Mutating a nanobody against a DeoR-type protein

The target is an HTH deoR-type domain-containing protein from Paenibacillaceae, possibly a single domain of it: MLTGTRRHEIMKLLELKRQVTIIELAEKFNVSQMTIRRDLDLLQSEGKVQRSHGGAIKVKRFMGANYDQRANEHKAEKMAIAREAVKHIQDGMSVILDAGTTVAAMVEELERFKGLKIITRDLHTALLLSNEDRFGTFDVYCTGGRLSKWAYSLDGIYAEKMLSSLTVDVAFLTCEAVSHAKGAMAWSPMLVGARQTAMNAAAKSVLLVDAAKFSYNSLAIFASLDSFDEIITDNRLDEYEAGIYIEEGYPLNVVSVS

The starting nanobody, numbered sequentially along its chain: QVQLVESGGGSVQPGESLRLSCQASGRTISGYAMAWYRQAPGKQRELVARIRTKGSTTYGDSAWGRFTISRDNTRNTVYLQMTSLNVEDTAVYYCNGKPALPGPGEELEDYWGRGTQVTVSS

The predicted pose of the binder on its target:
Amino acid sequence: MLTGTRRHEIMKLLELKRQVTIIELAEKFNVSQMTIRRDLDLLQSEGKVQRSHGGAIKVKRFMGANYDQRANEHKAEKMAIAREAVKHIQDGMSVILDAGTTVAAMVEELERFKGLKIITRDLHTALLLSNEDRFGTFDVYCTGGRLSKWAYSLDGIYAEKMLSSLTVDVAFLTCEAVSHAKGAMAWSPMLVGARQTAMNAAAKSVLLVDAAKFSYNSLAIFASLDSFDEIITDNRLDEYEAGIYIEEGYPLNVVSVS
Amino acid sequence: QVQLVESGGGSVQPGESLRLSCQASGRTISGYAMAWYRQAPGKQRELVARIRTKGSTTYGDSAWGRFTISRDNTRNTVYLQMTSLNVEDTAVYYCNGKPALPGPGEELEDYWGRGTQVTVSS
Repeated sequence: MLTGTRRHEIMKLLELKRQVTIIELAEKFNVSQMTIRRDLDLLQSEGKVQRSHGGAIKVKRFMGANYDQRANEHKAEKMAIAREAVKHIQDGMSVILDAGTTVAAMVEELERFKGLKIITRDLHTALLLSNEDRFGTFDVYCTGGRLSKWAYSLDGIYAEKMLSSLTVDVAFLTCEAVSHAKGAMAWSPMLVGARQTAMNAAAKSVLLVDAAKFSYNSLAIFASLDSFDEIITDNRLDEYEAGIYIEEGYPLNVVSVS
Repeated sequence: QVQLVESGGGSVQPGESLRLSCQASGRTISGYAMAWYRQAPGKQRELVARIRTKGSTTYGDSAWGRFTISRDNTRNTVYLQMTSLNVEDTAVYYCNGKPALPGPGEELEDYWGRGTQVTVSS
């Protein structure tokens, strides 16, 4: 069994059982316990499992890391994704930059454009774009709404009201989990409405999601993968897993980190 | 509660053209990603073309350059215009729909038509 296939099967077992042991997995896959330990260590480094004595349990939610910690995780991957994402942008366009550190990574790539109209519900992104020397030609709108101090994002019906009044060229979004069966997911139902409203406001929608988010469930589905014009991820997503999405006709784009 | 009914299938000679239609009822398709799939005898079902709610399209390898998917949300209909047909295009063609933005608590479930036969023979 190919290494990528084995790790995928481990995650499928954790969906059913909530925990697994090294002994159990070594027997099931006919490999050494050392091989299983390496698989579980890799999955833990990707945030997909939590190691336990003699095994692992599945991480069911992306919880814990605050905004600053997340901004520093997978930084090279987020920058590679951001560089690909800005290929959807031309001078003078209207753009929704939705909340999240992966979308916020786009800000470093925006300096070369002129005259953008940017709408965001992410306070950190809005603050970055306030730099007159770098972004003085941009017209920046930050939504109203309820502040999530943990995420620095604005949510709820007031954010939705502003977004629903807009028509823009493109929206960039992220999510907490992706699966081919359930689509793009958020860790809270409170996050669904603003994301769907941003997508409805835009002529095109692009999902930016690092590879560590794949093959997990989260609490609330907000979009099918067919609703995106492109889904950009990094090349830590193995070829077997990427193939599942590509064979289903989803617009997955796997970028290399250089 | 979405019902999909395909029509326009039939027998044609190689090189000819055919237009398939998929009529939806029960709900409007404006919030649905719509697709055509096909299945030849003894083969796996394969994607032919997909059109998203805002009109962007994806084509399978077998359809590239020869087929065009389109949608008319006011008539609640999806079309597949097929040109330069060859024997390998013989299959049952299925219409498919999936909601793009599910409501609260909804799962993403596909809707399928019963299929229409396309036969290309000399």

Every structure and outcome here comes from computation, and none from measurement.

Q: Is p.Pro102Val with p.Glu106Asp predicted to give the target a stronger partner than the starting parent?

A: No, a weaker one. In the parent's CDR3, Pro102 rests against the target's Phe222 and Ala223 and makes a backbone hydrogen bond to its Gln196, while Glu106 only grazes the target's Ile221. The mutant cannot be placed reliably, so there are no new contacts to compare. Proline's ring may help shape the loop, but either mutation could be responsible. Both are dropped.

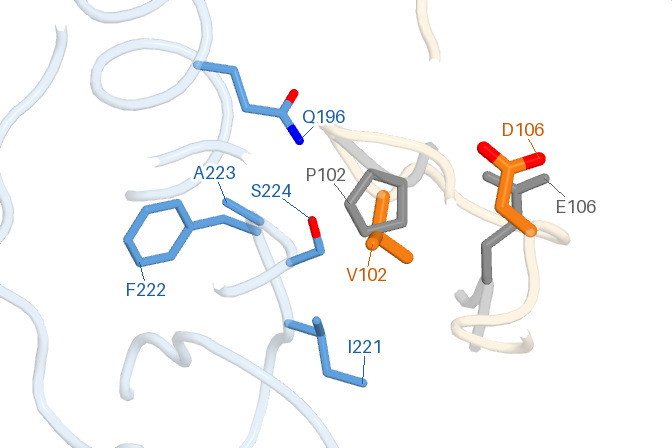
The p.Pro102Val and p.Glu106Asp sites near target Gln196, Ile221, Phe222 and Ala223, with old side chains gray, new ones orange and target residues blue. Throughout, dashed lines are the polar contacts of just the one model drawn; the text follows the consensus of the predictions, so the two can differ.

Q: Where does p.Lys54Gly with p.Lys98Arg stand relative to the parent in predicted binding?

A: Far behind. Lys54 in CDR2 hydrogen-bonds to the backbone of the target's Met199 and Ala202 and touches its Ala203. Lys98 in CDR3 hydrogen-bonds to the target's Tyr250. Glycine removes one side chain entirely, and arginine gives the other a broader tip. Either could be costly, but the modelled complex is too uncertain to show which. The parent stays.

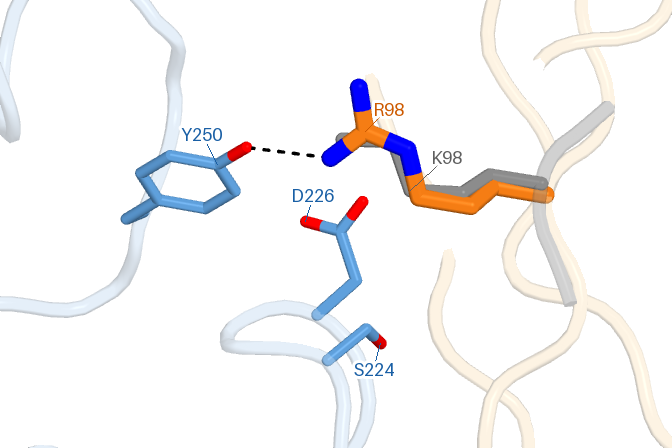
The p.Lys98Arg site beside target Ser224, Asp226 and Tyr250.

Q: Should we prioritize p.Arg50Lys with p.Thr58Ala when choosing binders to make?

A: Yes, predicted binding rises sharply. Both positions are in CDR2. Lys50 keeps what arginine had: a salt bridge to the target's Asp226 and a hydrogen bond to the backbone of its Glu248. Ala58 settles against the target's Gly249, which threonine only brushed. The binder's Arg52 gains its own salt bridge to Asp226 and a hydrogen bond to the Gly249 backbone, although some contacts go, including the bond from binder Ser56 to target Asp229.

Perhaps the slimmer side chains let CDR2 sit closer. The credit belongs to the pair, and this design becomes the parent.

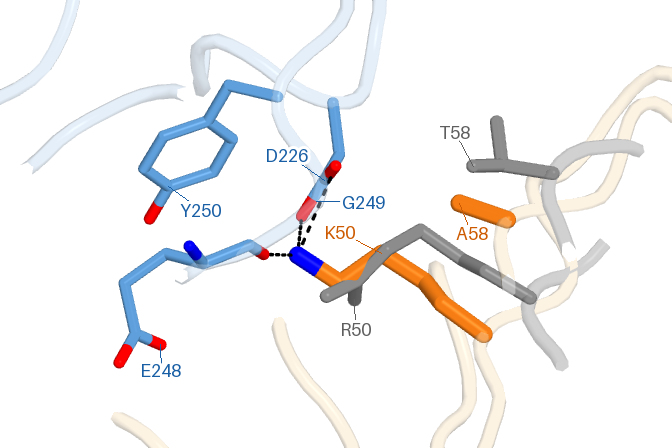
The p.Arg50Lys and p.Thr58Ala sites with target Asp226, Glu248, Gly249 and Tyr250.

Q: What is the call on p.Lys50Arg with p.Pro102Lys: keep, cut or indifferent?

A: Cut, as predicted binding worsens greatly. This design restores arginine beside the target's Asp226 and replaces the proline lying against the target's Ile221 and Phe222. A charged, flexible lysine seems a poor match for those nonpolar residues. However, no dependable binding mode emerges, and the arginine may share the blame.

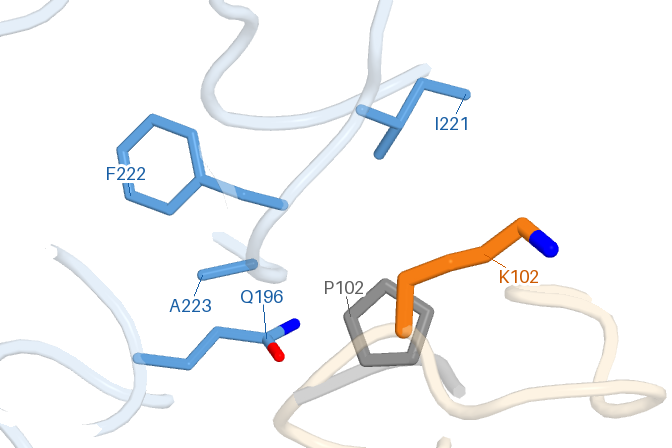
The p.Pro102Lys site near target Gln196, Ile221, Phe222 and Ala223.

Q: Do p.Leu101Phe, p.Glu106Leu and p.Asp110Glu leave the binder predicted to bind better or worse than the parent?

A: Better. All three lie in CDR3. Leu101 sits against the target's Ala223 and its helical residues Gln196 and Met199. Phe101 retains these contacts and reaches Asn200 on the same helix. Leu106 only skims the target's Ile221, which glutamate did not steadily touch, and neither residue at 110 has a lasting contact. The binder gives up the touch between Ala100 and target Ser227 and the bond from Pro102 to Gln196.

The ring's wider coverage is a plausible cause, though this design cannot isolate it. All three mutations pass into the new parent.

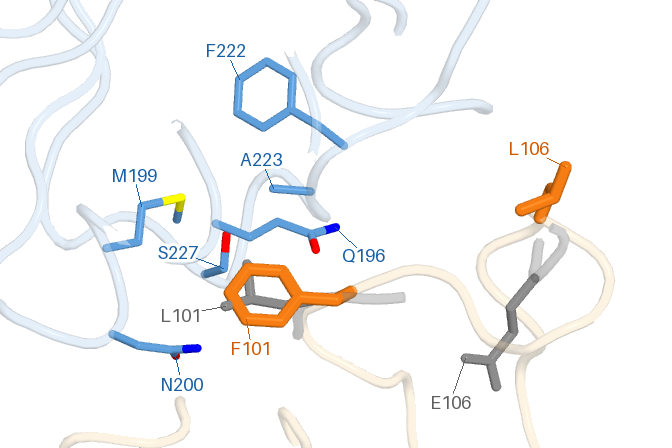
The p.Leu101Phe and p.Glu106Leu sites, with target Gln196, Met199, Asn200 and Ala223.

Q: Would p.Lys50Arg, p.Ala100Val and p.Leu106Asn be expected to make a stronger partner than the parent?

A: No, a much weaker one. Arg50 makes the same kinds of contact as lysine with the target's Asp226 and Glu248. Val100 keeps alanine's backbone hydrogen bond to the target's Ser224 and also touches its Ser227. Asn106 adds hydrogen bonds to the backbone of the target's Leu219 and Ile221. These contacts do not explain the loss. Arginine at 50 has now appeared in two setbacks, though never alone. The parent is unchanged.

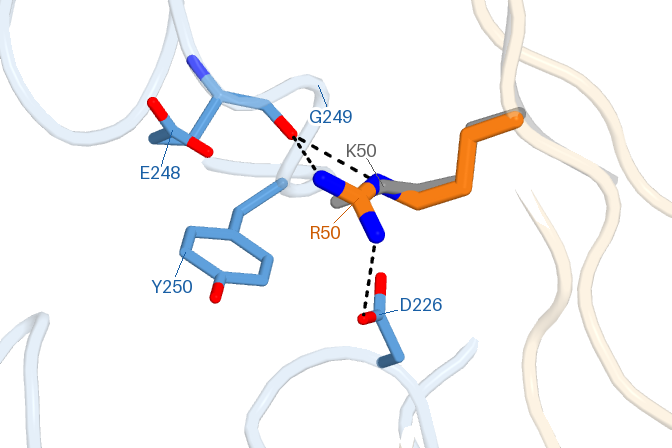
The p.Lys50Arg site with target Asp226, Glu248, Gly249 and Tyr250.

Q: Where does p.Pro99His stand against the parent in modelled binding?

A: About level. Proline and histidine at this CDR3 position both make only glancing contact with the target's Ser224, so the side chain probably has little to do at the interface. The binder's Leu108 gains contact with the target's Lys182, without evident benefit. Pro99 stays.

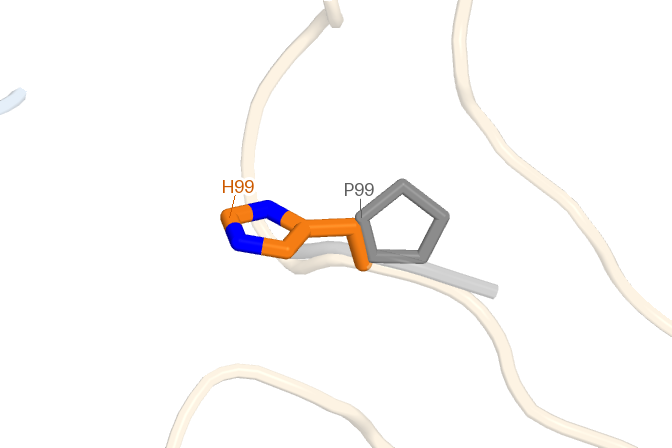
The p.Pro99His site, with no target residue close enough to be drawn.

Q: Does p.Arg52His with p.Ala58Thr and p.Phe101Tyr deserve priority?

A: No, predicted binding falls. His52 still touches the target's Asp226 and Pro251 and bonds to its Gly249 backbone, but arginine's salt bridge to Asp226 becomes an ordinary hydrogen bond. Thr58 adds a hydrogen bond to the Gly249 backbone, Tyr101 adds one to the target's Asn200, and the binder's Thr53 gains contacts with the target's Asp226 and Ser227.

Histidine is shorter than arginine and mostly uncharged, so the lost charge pairing may outweigh those additions. That remains an inference with three mutations in play, and none is retained.

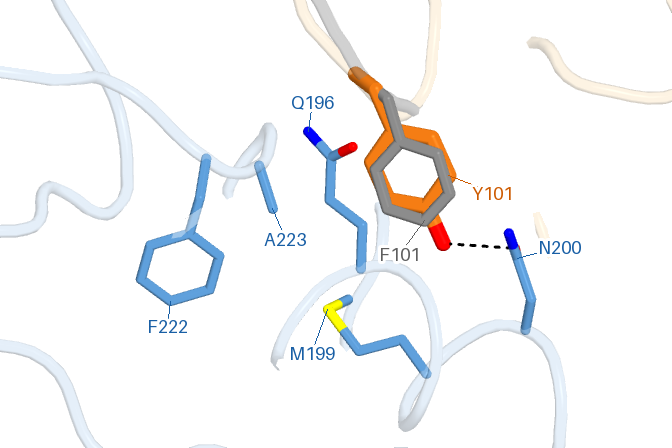
The p.Phe101Tyr site with target Gln196, Met199, Asn200, Phe222 and Ala223.

Q: Keep, cut or indifferent for p.Phe101Leu?

A: Cut, because modelled binding worsens. Leucine still meets the target's Gln196, Met199 and Ala223 but no longer reaches Asn200. The binder's Ala100 regains contacts with the target's Ser224 and Ser227, without making up the difference. This single reversal shows that phenylalanine contributes in its own right, probably because a broad, flat ring covers more of the helix.

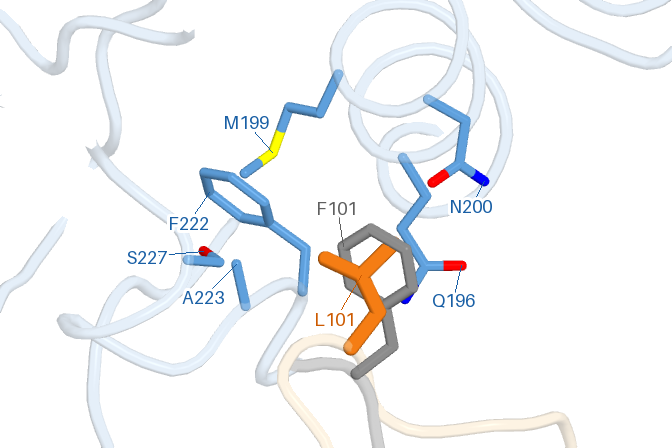
The p.Phe101Leu site with target Gln196, Met199, Asn200, Ala223 and Ser227.

Q: With p.Ala33Tyr, p.Pro99Phe and p.Phe101Tyr, is binding expected to be better or worse than the parent's?

A: Far worse. In the parent, Ala33 in CDR1 sits directly against the target's Asp226, Pro99 grazes its Ser224, and Phe101 covers the helix around its Met199. The mutant has no trustworthy placement. Tyrosine at 33 could crowd the charged groups around Asp226, but the other mutations cannot be excluded as causes. All three are dropped.

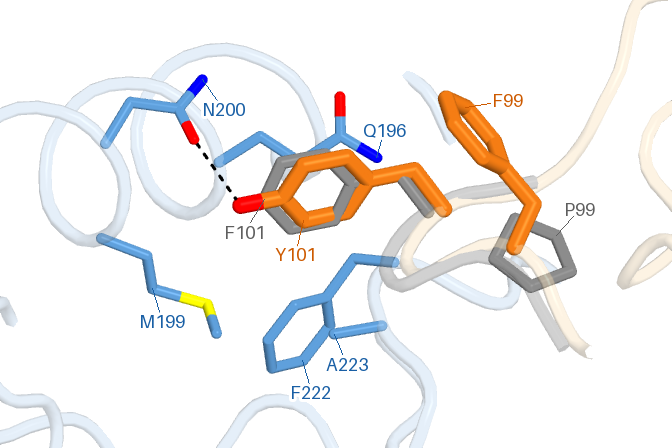
The p.Phe101Tyr and p.Pro99Phe sites, with target Gln196, Met199, Asn200, Phe222 and Ala223.

Q: Is p.Tyr32Phe predicted to give the target a stronger partner than the parent?

A: Yes, a stronger one. Neither ring at this CDR1 position steadily touches the target. Elsewhere, though, the binder's Lys98 gains a salt bridge to the target's Asp226, and its Thr53 gains a backbone-to-backbone hydrogen bond with Asp226 and contact with the target's Ser227. Removing the hydroxyl may let the neighbouring loops settle differently, so the effect appears indirect. This design becomes the parent.

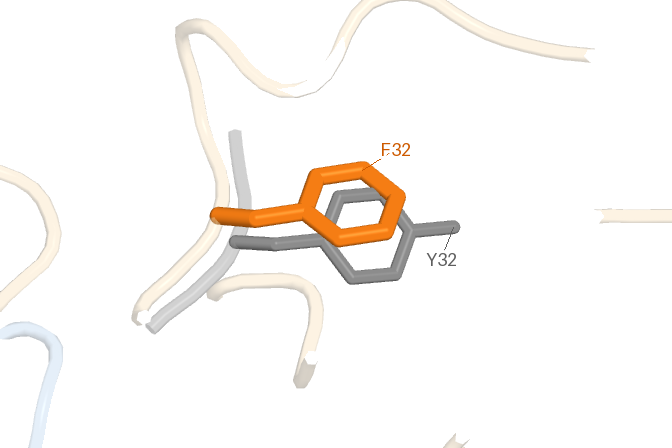
The p.Tyr32Phe site, with no target residue near enough to be drawn.

Q: How does p.Phe101Leu with p.Pro102Val compare with the parent in predicted binding?

A: It falls far behind. Leu101 again loses the target's Asn200. Val102 keeps proline's contacts with the target's Ile221 and Phe222 and adds backbone hydrogen bonds to its Gln196 and Phe222. The binder's Ala100 and Lys54 gain contacts too, but its Thr53 lets go of the target's Asp226 and Ser227.

Leucine alone was already costly in an earlier parent. The larger drop here suggests that proline's rigidity may be worth more than valine's new bonds. Neither mutation is kept.

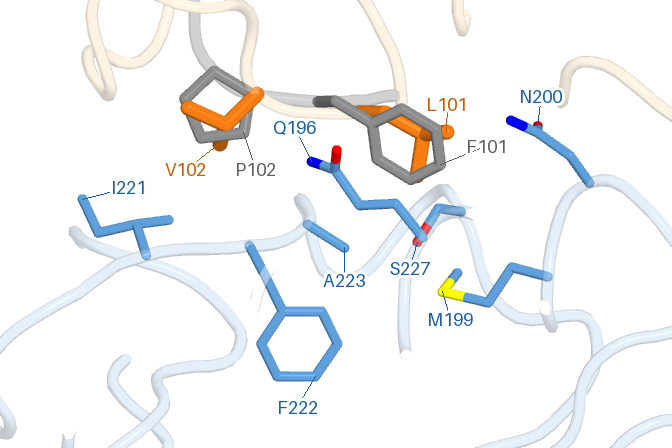
The p.Phe101Leu and p.Pro102Val sites with target Gln196, Met199, Asn200, Ile221 and Phe222.

Q: Should p.Lys50Tyr be a priority to make?

A: No, predicted binding drops steeply. Tyrosine touches and hydrogen-bonds to the target's Asp226, but loses lysine's salt bridge and its bond to the target's Glu248 backbone. The binder's Arg52 also loses its salt bridge, and its Thr53 disengages. New hydrogen bonds from Arg52 to target Phe228 and from binder Ser56 to target Asp229 do not compensate.

A bulky neutral ring seems to disturb the whole cluster around Asp226. Since designs with arginine here also fare poorly, the position probably needs slenderness as well as charge. Lys50 stays.

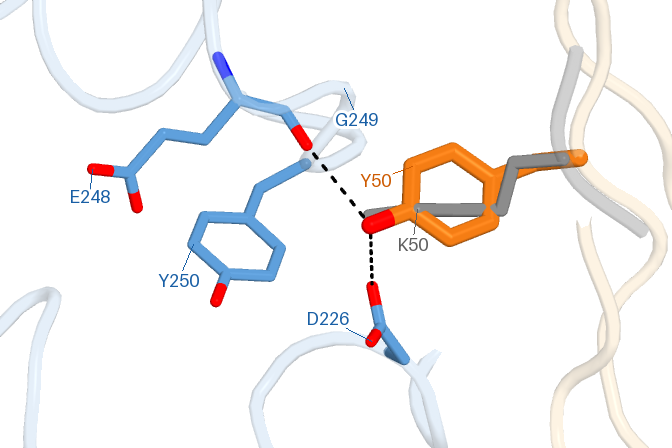
The p.Lys50Tyr site with target Asp226, Glu248, Gly249 and Tyr250.

Q: What is the verdict on p.Ala100Leu: keep, cut or indifferent?

A: Cut, since computed binding worsens. Leucine preserves the backbone bond to the target's Ser224 and adds contact with its Asp226 and Ser227, just where the binder's Thr53 now loses hold. The binder's Lys54 trades a backbone partner on the target, Met199 for Ala203, and its framework Tyr37 gains a bond to target Glu248. Extra bulk at 100 may displace CDR2, which also fits the poor showing of the design containing Val100.

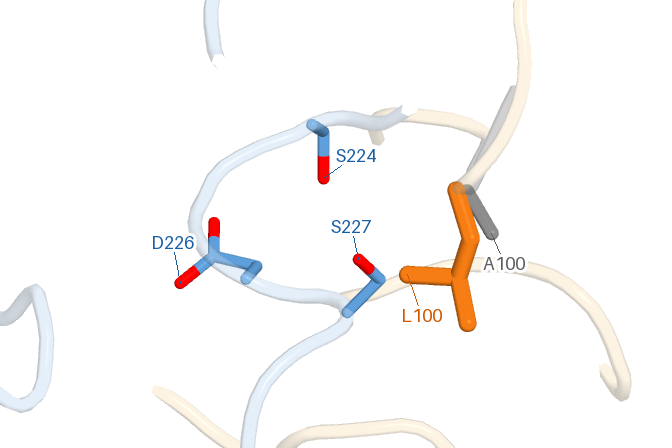
The p.Ala100Leu site by target Ser224, Asp226 and Ser227, with the old binder laid onto the new pose.

Q: Do p.Lys50Arg, p.Thr53Ser and p.Phe101Gly leave predicted binding better or worse than the parent's?

A: Much worse. Arg50 retains lysine's contacts, but Ser53 has none of threonine's hold on the target's Asp226 and Ser227. Gly101 abandons the target's helix and merely brushes its Phe222. The binder also loses the Arg52 salt bridge and Ala58's contact with target Gly249, while Lys54 and Ser56 pick up contacts. Both the charged and nonpolar parts of the interface are depleted, so no single mutation can be blamed. The parent stays.

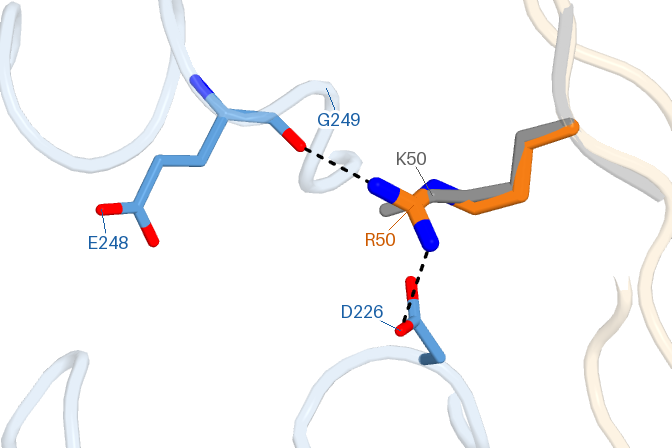
The p.Lys50Arg site by target Asp226, Glu248 and Gly249, with the old binder laid onto the new pose.

Q: Is p.Phe101Tyr alone expected to make a stronger partner than the parent?

A: No, a roughly equivalent one. Tyrosine touches the same target residues, Gln196, Met199, Asn200 and Ala223, and adds hydrogen bonds to Asn200 and the Gln196 backbone. These may simply repay the cost of taking its hydroxyl out of water. The result suggests that the earlier losses involving Tyr101 came from the accompanying mutations. Phe101 stays.

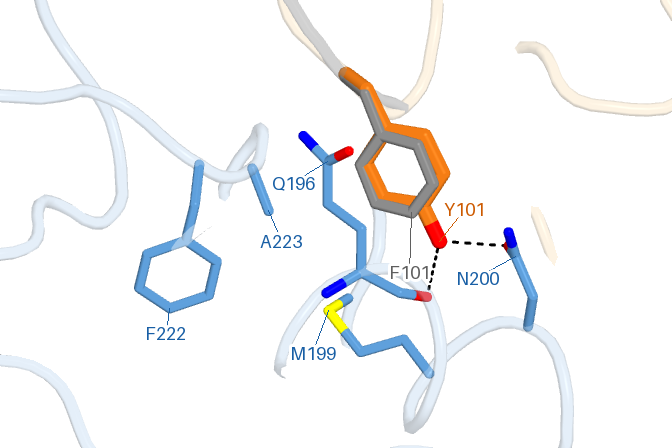
The p.Phe101Tyr site beside target Gln196, Met199, Asn200, Phe222 and Ala223.

The best design overall carries p.Tyr32Phe, p.Arg50Lys, p.Thr58Ala, p.Leu101Phe, p.Glu106Leu and p.Asp110Glu. It is predicted to bind far better than the start, with a confidently modelled interface.

Its sequence is: QVQLVESGGGSVQPGESLRLSCQASGRTISGFAMAWYRQAPGKQRELVAKIRTKGSTAYGDSAWGRFTISRDNTRNTVYLQMTSLNVEDTAVYYCNGKPAFPGPGLELEEYWGRGTQVTVSS

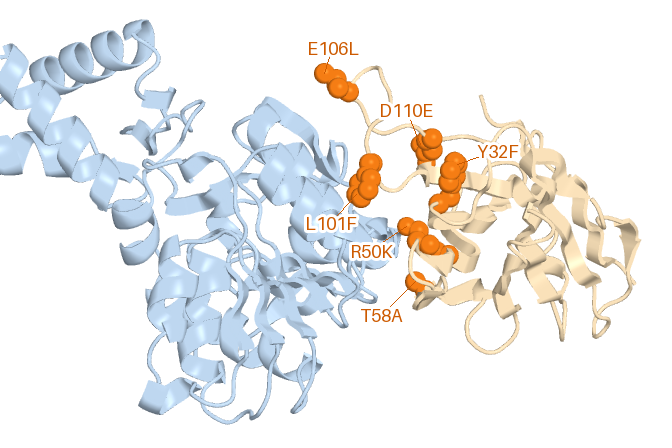
The final complex, with the target pale blue, the binder pale orange and side chains that differ from the start as orange spheres.

For this target, the predictions favor surrounding Asp226 with positive charge, supplied by the binder's Lys50, Arg52 and Lys98. Small binder residues accompany them: Ala33 against Asp226, Ala58 against the target's Gly249, and Ala100 bonded to its Ser224 backbone. The binder's Thr53 holds Asp226 and Ser227, and its Lys54 bonds to the target's backbone at Met199 and Ala202. Phenylalanine at binder position 32 appears to support this arrangement indirectly.

The predictions also favor an aromatic ring at binder position 101, either phenylalanine or tyrosine, across the target's Gln196, Met199, Asn200 and Ala223. The binder's Pro102 and Leu108 provide nonpolar cover around the target's Ile221.

The clearest things to avoid are tyrosine at binder position 50 and leucine at 100 or 101, each predicted to weaken binding on its own. Arginine at 50 and replacements for Ala33, Arg52, Thr53, Lys54, Lys98 or Pro102 look unfavorable too, but only in combination with other mutations. Added hydrogen bonds alone are a poor guide: the predictions favor preserving the salt bridges and the close fit around them.